# Designing a minibinder for the curamycin polyketide synthase acyl carrier protein

The binder covers a target helix that exposes leucines and small side chains, with charged residues toward both ends and a short neighboring helix alongside. This surface belongs to the acyl carrier protein of the curamycin polyketide synthase, from Kitasatosporales.

Target sequence: MSNGPLTFEELASVINSCAGVPVSGEELAGDPLRSFADLNVDSLGLLGIVAELERRYGIPLGTEAEQCASPHELLNFVNAQITSGV

Starting binder, 78 residues: SNNLLPRIVNVIKAIPGLDGLEALERRGRELQAAFDAGSRDEQKRIAVDFVEEQKRFYGPKYARKFDLLIKAVEKRFQ

Computed backbone of the complex, before any changes:
């Protein structure tokens, strides 16, 4: 079980494995406005990413995580939840 | 769409606390041939029915997650 913080490197790995979209942590970190839509990550892909992060961190992320428009938004939300849940 | 059923399986496998994942994987494989051969409408029906079957199997504790998954599947066919 992971303790955080979630990094762009880990998030990129999850995006690759859960949504099949090749992206690096460096690419995510370098483009804060890039959306999941811009990455060609669909709703099913985002649900998979959120479920995997819930599994790794042992916390529920809820509907709010599933509505994040971008990797930066999701990373910030997840890290806020890790801090709140600790 | 050609990998939709395996993608659905992978999302469900990530949900914390589920068991019976071997049966889930087997069921997805059983449906694959009919899915591959189906029209777009048939593929939608097979994928949605597959998720609804899992929703019934795993029970009300997980119903919200499965309802979101059904909506995500339906969006792929809009």
């Amino acid at each position: 079980m992971s303790n955080g913080p979630l990094t762009f490197e880990e998030l990129a790995s999850v995006i690759n494995s859960c949504a099949g979209v090749p992206v690096s942590g460096e690419e995510l970190a370098g483009d804060p406005l890039r959306s999941f839509a811009d990455l060609n990550v669909d709703s099913l892909g985002l649900l998979g990413i959120v479920a995997e992060l819930e599994r790794r961190y042992g916390i529920p992320l809820g509907t709010e995580a599933e509505q994040c428009a971008s990797p930066h938004e999701l990373l910030n939300f997840v890290n806020a939840q890790i801090t709140s849940g600790v | 769409s050609n990998n939709l059923l395996p993608r659905i399986v992978n999302v469900i496998k990530a949900i914390p606390g589920l068991d019976g994942l071997e049966a889930l994987e087997r069921r997805g494989r059983e449906l694959q041939a009919a899915f591959d051969a189906g029209s777009r409408d048939e593929q939608k029906r097979i994928a949605v029915d597959f998720v609804e079957e899992q929703k019934r199997f795993y029970g009300p504790k997980y119903a919200r997650k499965f309802d979101l998954l059904i909506k995500a599947v339906e969006k792929r066919f809009q």

The binder meets the target with its first and fourth helices and the loop following helix 1. All structures and binding outcomes described here are computed, with none measured. Each candidate mutates the current lead, initially the starting binder, and is compared with it. Residues belong to the binder unless marked as the target's.

## Candidate 1

Lys44 to Leu changes a helix 3 residue that has no steady contact with the target. The candidate ranks about the same, and the mutation is not kept. Leucine makes no lasting contact either, which probably explains the indifference.

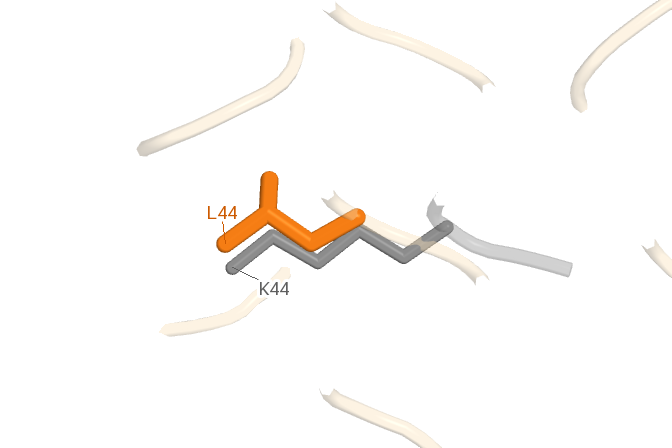
Lys44 to Leu, with the old side chain gray and the new one orange; target residues, blue in the close-ups, are too distant to appear here. The close-ups each come from a single predicted structure, whose polar contacts are dashed; the description keeps to bonds found in a majority of the models.

## Candidate 2

This candidate combines Arg7 to Lys, Leu68 to Ile and Lys75 to His. In helix 1, Arg7 forms a salt bridge with target Asp42 and rests on target Leu44. In helix 4, Leu68 lies against target Leu47, and Lys75 grazes target Ser43.

It ranks far worse, and no reliable bound structure emerges. Lysine may bridge less well than arginine, and isoleucine's branch near the backbone may fit poorly, but the three effects cannot be separated.

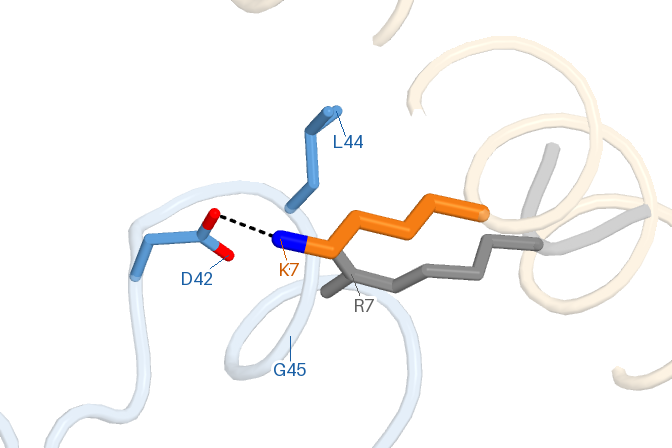
Arg7 to Lys beside target Asp42, Leu44 and Gly45.

## Candidate 3

Arg64 to Lys alters a helix 4 residue that leans on and hydrogen bonds to target Thr63, and pairs with target Glu66. Predicted binding is essentially unchanged, and arginine stays. Lysine holds no steady contact, so positive charge near this acidic patch may matter more than arginine's exact interactions.

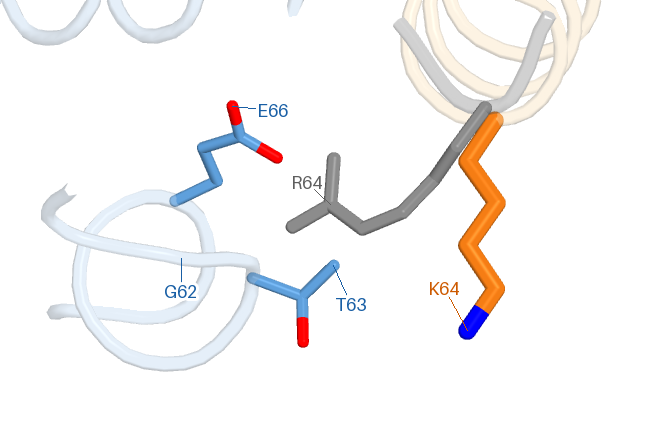
Arg64 to Lys near target Gly62, Thr63 and Glu66.

## Candidate 4

Here the mutations are Val11 to Asp, Leu68 to Phe and Ala72 to Gln. Val11, in helix 1, sits against target Leu44, Leu47 and Gly48. Leu68 touches target Leu47, and Ala72, in helix 4, contacts target Ser43 and Leu44.

The result is a far poorer predicted binder, with no dependable placement on the target. Burying a charge among leucines is probably costly, and the two larger side chains could add crowding.

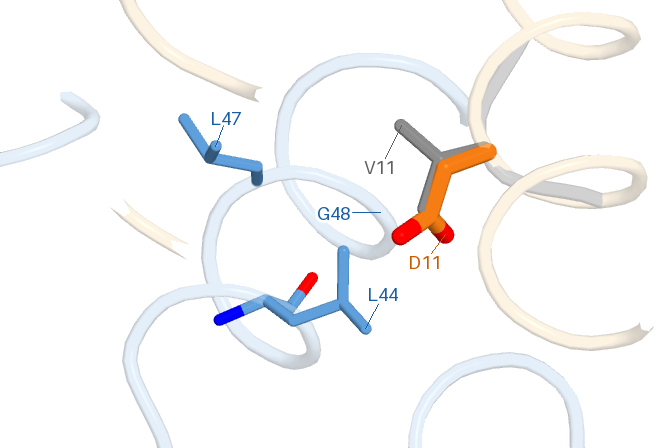
Val11 to Asp, overlaid on the earlier design's pose, with target Leu44, Leu47 and Gly48.

## Candidate 5

Leu68 to Ala shortens the helix 4 side chain resting on target Leu47. The mutation is predicted to improve binding greatly, and this candidate becomes the current lead.

Alanine still reaches target Leu47. The likely explanation is that a methyl group is enough here, letting the helices settle together where leucine was too bulky. Alanine also favors helix formation.

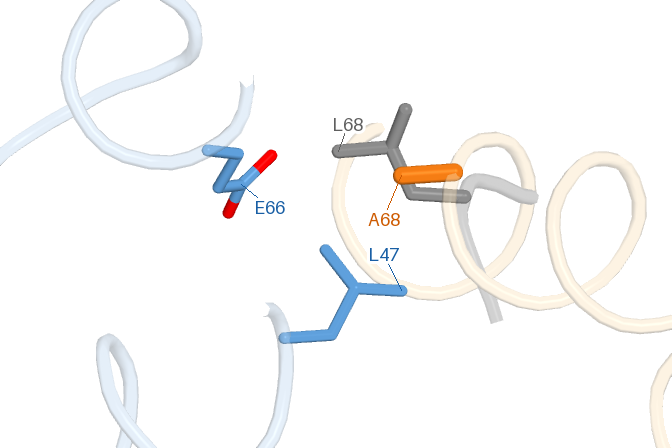
Leu68 to Ala beside target Leu47 and Glu66.

## Candidate 6

Asn2 to Pro in the opening loop, Arg26 to Ala in helix 2 and Glu74 to Ala in helix 4 all replace residues without steady target contacts. The candidate comes out level in the prediction and is set aside. The replacements form no stable contacts either, consistent with positions outside the interface.

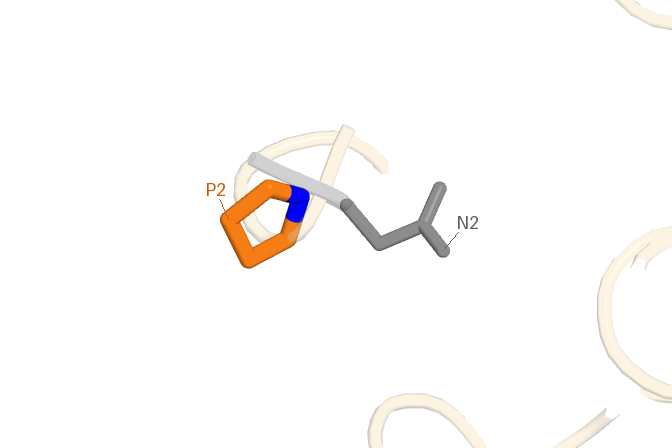
Asn2 to Pro, with no target residue near enough to draw.

## Candidate 7

Ala14 to Leu accompanies Arg64 to Lys and Lys65 to Glu. Ala14, in helix 1, faces target Ala51. Arg64 now lies against target Gly62, hydrogen bonds to target Thr63 and pairs with target Glu66. Its neighbor Lys65 forms salt bridges with target Glu54 and Glu66.

This combination falls far behind in the prediction and yields no trustworthy complex. Since Lys64 was tolerated earlier, suspicion falls on placing Glu65 between acidic residues or squeezing Leu14 against the target helix.

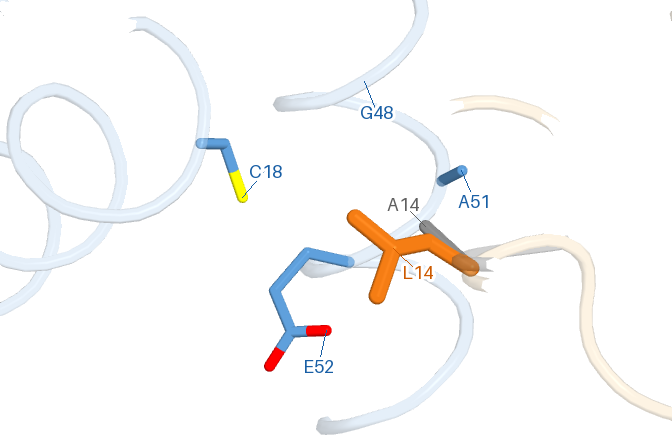
Ala14 to Leu, overlaid on the earlier design's pose, with target Cys18, Gly48, Ala51 and Glu52.

## Candidate 8

Arg26 to Ala is tested alone, at a helix 2 site with no steady target contact. The ranking hardly moves, and the current lead stands. Alanine also stays clear of the target, so this charge appears dispensable.

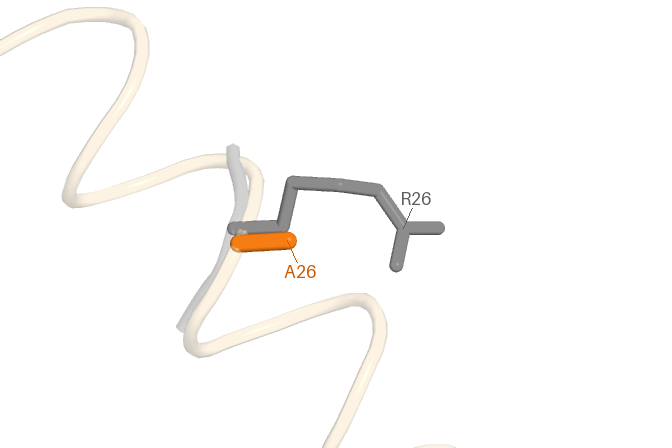
Arg26 to Ala, with no target residue in drawing range.

## Candidate 9

The mutations are Leu4 to Phe, Arg64 to Leu and Lys65 to Tyr. Leu4, in helix 1, only brushes target Leu44. Arg64 engages target Gly62, Thr63 and Glu66, while Lys65 bridges target Glu54 and Glu66.

The candidate is predicted to bind far more weakly, and its position on the target is uncertain. Removing both positive partners of the glutamates is a plausible cause, although Phe4 may contribute.

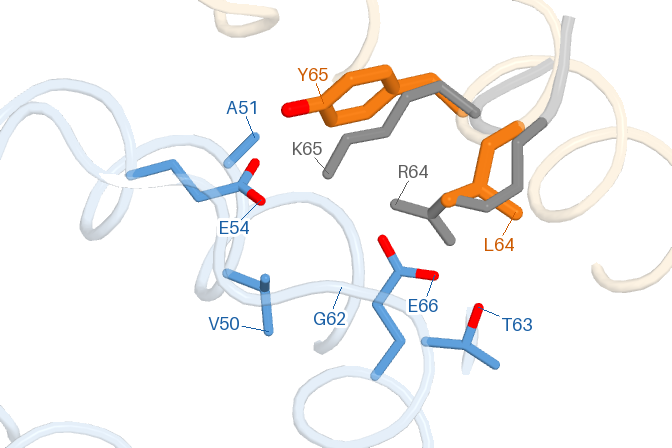
Arg64 to Leu and Lys65 to Tyr, overlaid on the earlier design's pose, with target Val50, Ala51, Glu54, Gly62, Thr63 and Glu66.

## Candidate 10

Val11 to Tyr, Tyr62 to His and Ala68 to Lys come together. Val11 contacts target Leu44, Leu47 and Gly48, and Ala68 touches target Leu47. Tyr62, in helix 4, has no steady contact.

The candidate ranks far worse. Tyr11 lies against target Leu47 and Ala51, His62 remains unengaged, and Lys68 trades target Leu47 for a salt bridge with target Glu66. Arg64 loses its own bridge to that glutamate, and Pro16, in the loop, loses contact with target Glu54 and Arg55. The larger side chains probably displace the binder, at a cost the new bridge cannot repay.

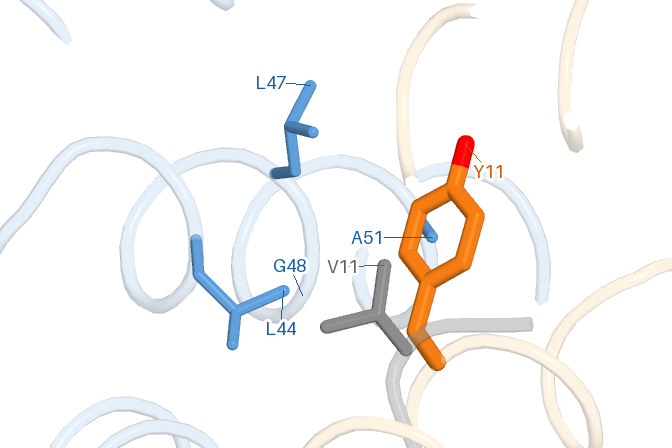
Val11 to Tyr beside target Leu44, Leu47, Gly48 and Ala51.

## Candidate 11

Glu74 to Ala, on its own, removes a helix 4 charge that makes no lasting target contact. It is neither a better nor a poorer predicted binder and is not adopted. Alanine is equally uninvolved, suggesting that not every position on this helix serves the interface.

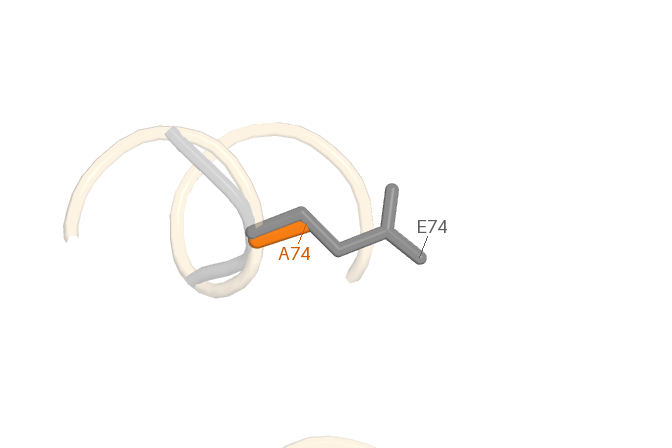
Glu74 to Ala, with no target residue close enough to show.

## Candidate 12

This candidate joins Lys44 to Leu, Lys61 to Glu and Arg76 to Gln. Neither lysine holds a steady target contact. Arg76, late in helix 4, forms a salt bridge with target Asp42.

It comes out ahead in the prediction, and all three mutations enter the current lead. Gln76 hydrogen bonds to target Asp42, so a neutral polar partner appears sufficient. The binder's Leu44 and Glu61 make no steady contacts. The contacts do not explain the gain, and no single mutation can be credited, though Lys44 to Leu was neutral alone.

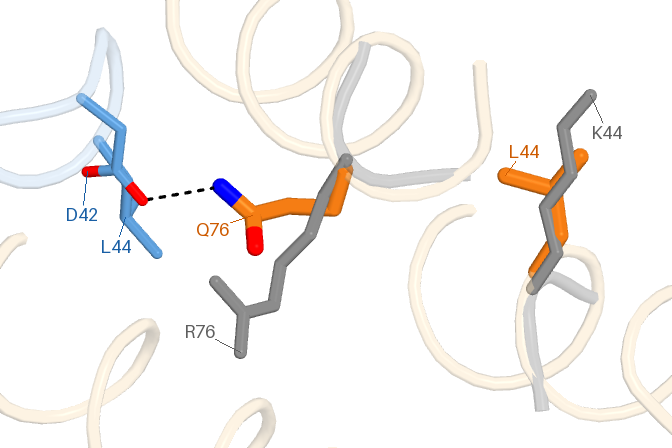
Arg76 to Gln and Lys44 to Leu, with the target's Asp42 and Leu44.

## Candidate 13

Glu61 to Lys and Ala68 to Leu restore starting residues, alongside Lys75 to Ala. Glu61 has no steady contact, Ala68 touches target Leu47, and Lys75 now hydrogen bonds to target Ser43.

Together they are predicted to impair binding severely. Lys61 remains unengaged, Leu68 contacts target Leu47 and Thr63, and Ala75 merely skims target Ser43. Arg64 loses both target Gly62 and Glu66. Renewed bulk at 68 is a likely cause, possibly compounded by the lost hydrogen bond.

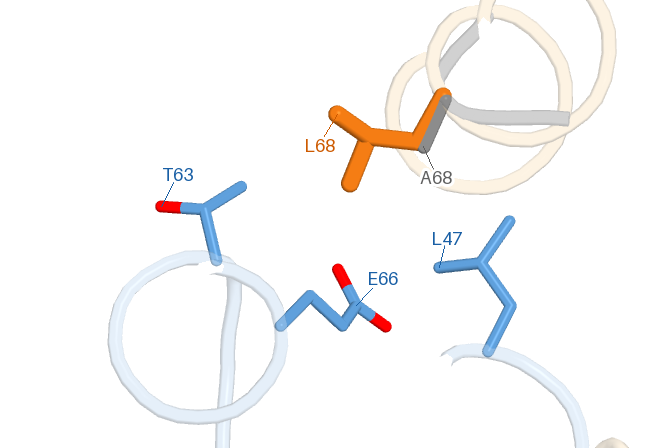
Ala68 to Leu near target Leu47, Thr63 and Glu66.

## Candidate 14

Arg64 to Gly removes a side chain that rests on target Gly62 and pairs with target Glu66. The candidate ranks worse. Glycine makes no steady contact, but neither did the tolerated lysine, so the loss of positive charge or of helix stability is the likelier explanation.

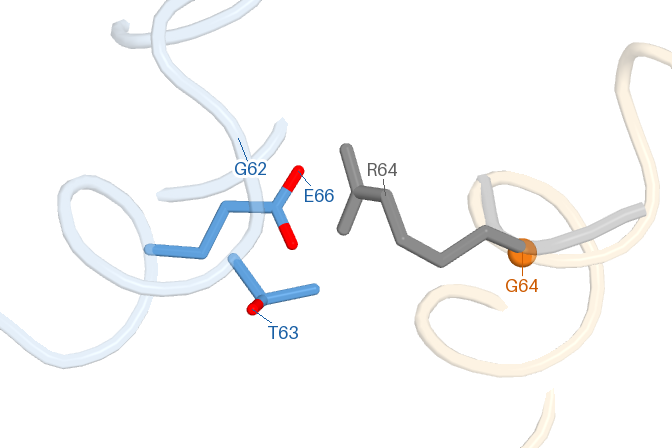
Arg64 to Gly near target Gly62, Thr63 and Glu66.

## Candidate 15

Arg64 to Glu reverses the charge of the same residue, which contacts target Gly62 and Glu66. This variant is predicted to bind more weakly. Glutamate lies against target Thr63, but the salt bridge is gone and target Glu66 may repel it. Because glutamate suits helices well, charge seems the better common explanation at this position.

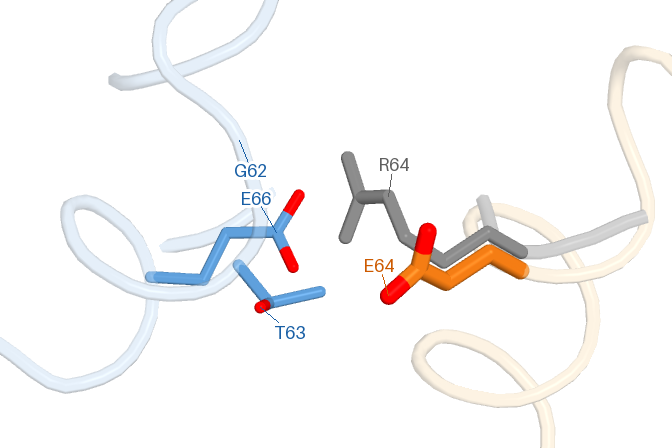
Arg64 to Glu near target Gly62, Thr63 and Glu66.

## Candidate 16

Ala68 to Leu, by itself, enlarges the side chain facing target Leu47. The candidate comes out far behind in the prediction. Leucine keeps that contact, but Arg64 no longer rests on target Gly62, suggesting that the extra bulk shifts helix 4. This mutation alone could account for the large drop in candidate 13.

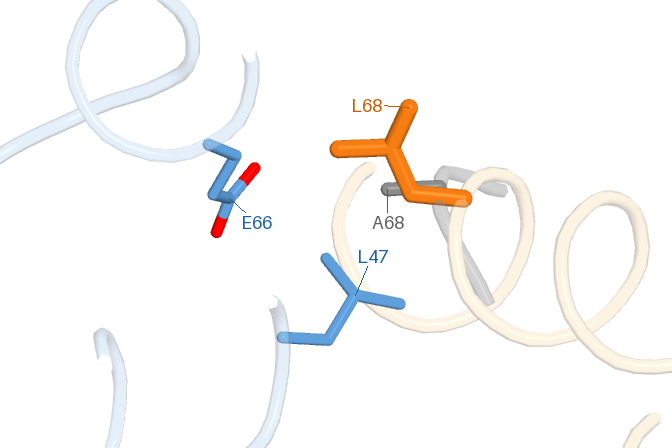
Ala68 to Leu beside target Leu47 and Glu66.

## Candidate 17

Ala14 to Gly is combined with Arg64 to Gln and Ala68 to Pro. Ala14 now only brushes target Gly48, Ala51, Glu52 and Arg55. Arg64 contacts target Gly62 and Glu66, and Ala68 touches target Leu47.

This is a far poorer predicted binder. Gly14 faintly touches target Ala51 and Arg55, Gln64 grazes target Thr63 and Glu66, and Pro16 slips off target Arg55. Pro68 still meets target Leu47, but proline and glycine tend to destabilize helices, which may add to the cost of losing the salt bridge.

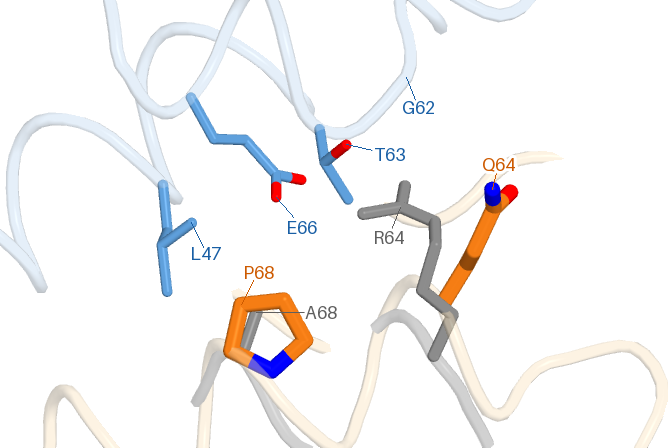
Arg64 to Gln and Ala68 to Pro, with target Leu47, Gly62, Thr63 and Glu66.

## The best design and what the target favors

Candidate 12 is the best overall, carrying Lys44 to Leu, Lys61 to Glu, Leu68 to Ala and Arg76 to Gln. It ranks far better than the starting binder, and its interface is predicted with confidence.

Final sequence: SNNLLPRIVNVIKAIPGLDGLEALERRGRELQAAFDAGSRDEQLRIAVDFVEEQKRFYGPEYARKFDALIKAVEKQFQ

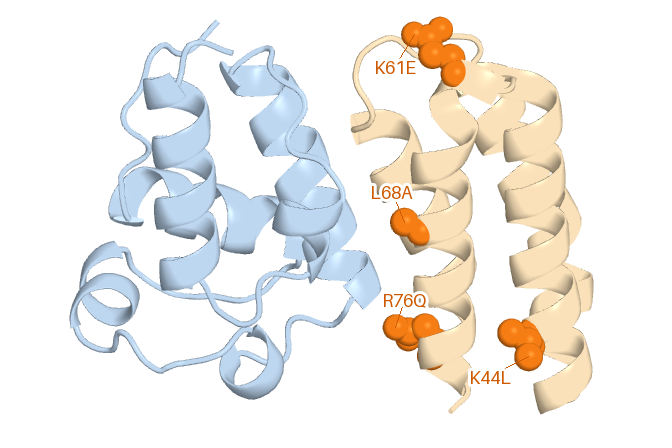
The final complex, with the target pale blue, the binder pale orange and side chains that differ from the start as orange spheres.

The predictions favor compact nonpolar side chains over target Leu44, Leu47 and Gly48. Val11, Ala68, Leu69 and Ala72 cover this patch, with the clearest evidence for alanine at 68. Pro16 extends the contact to target Glu54 and Arg55.

At the edges, they favor positive charge facing target Glu54 and Glu66, supplied by Lys65 and Arg64, although lysine served at 64 in the starting binder. At the other end, Arg7 pairs with target Asp42, Gln76 hydrogen bonds to it, and Lys75 hydrogen bonds to target Ser43. Positions 26, 44 and 74 appear tolerant.

The predictions argue most directly against leucine at 68 and against glycine or glutamate at 64. Evidence from combined mutations also discourages charge or bulk at 11, enlarging 14 or 72, removing the positive charge at 65, and placing helix-breaking residues in the contacting helices.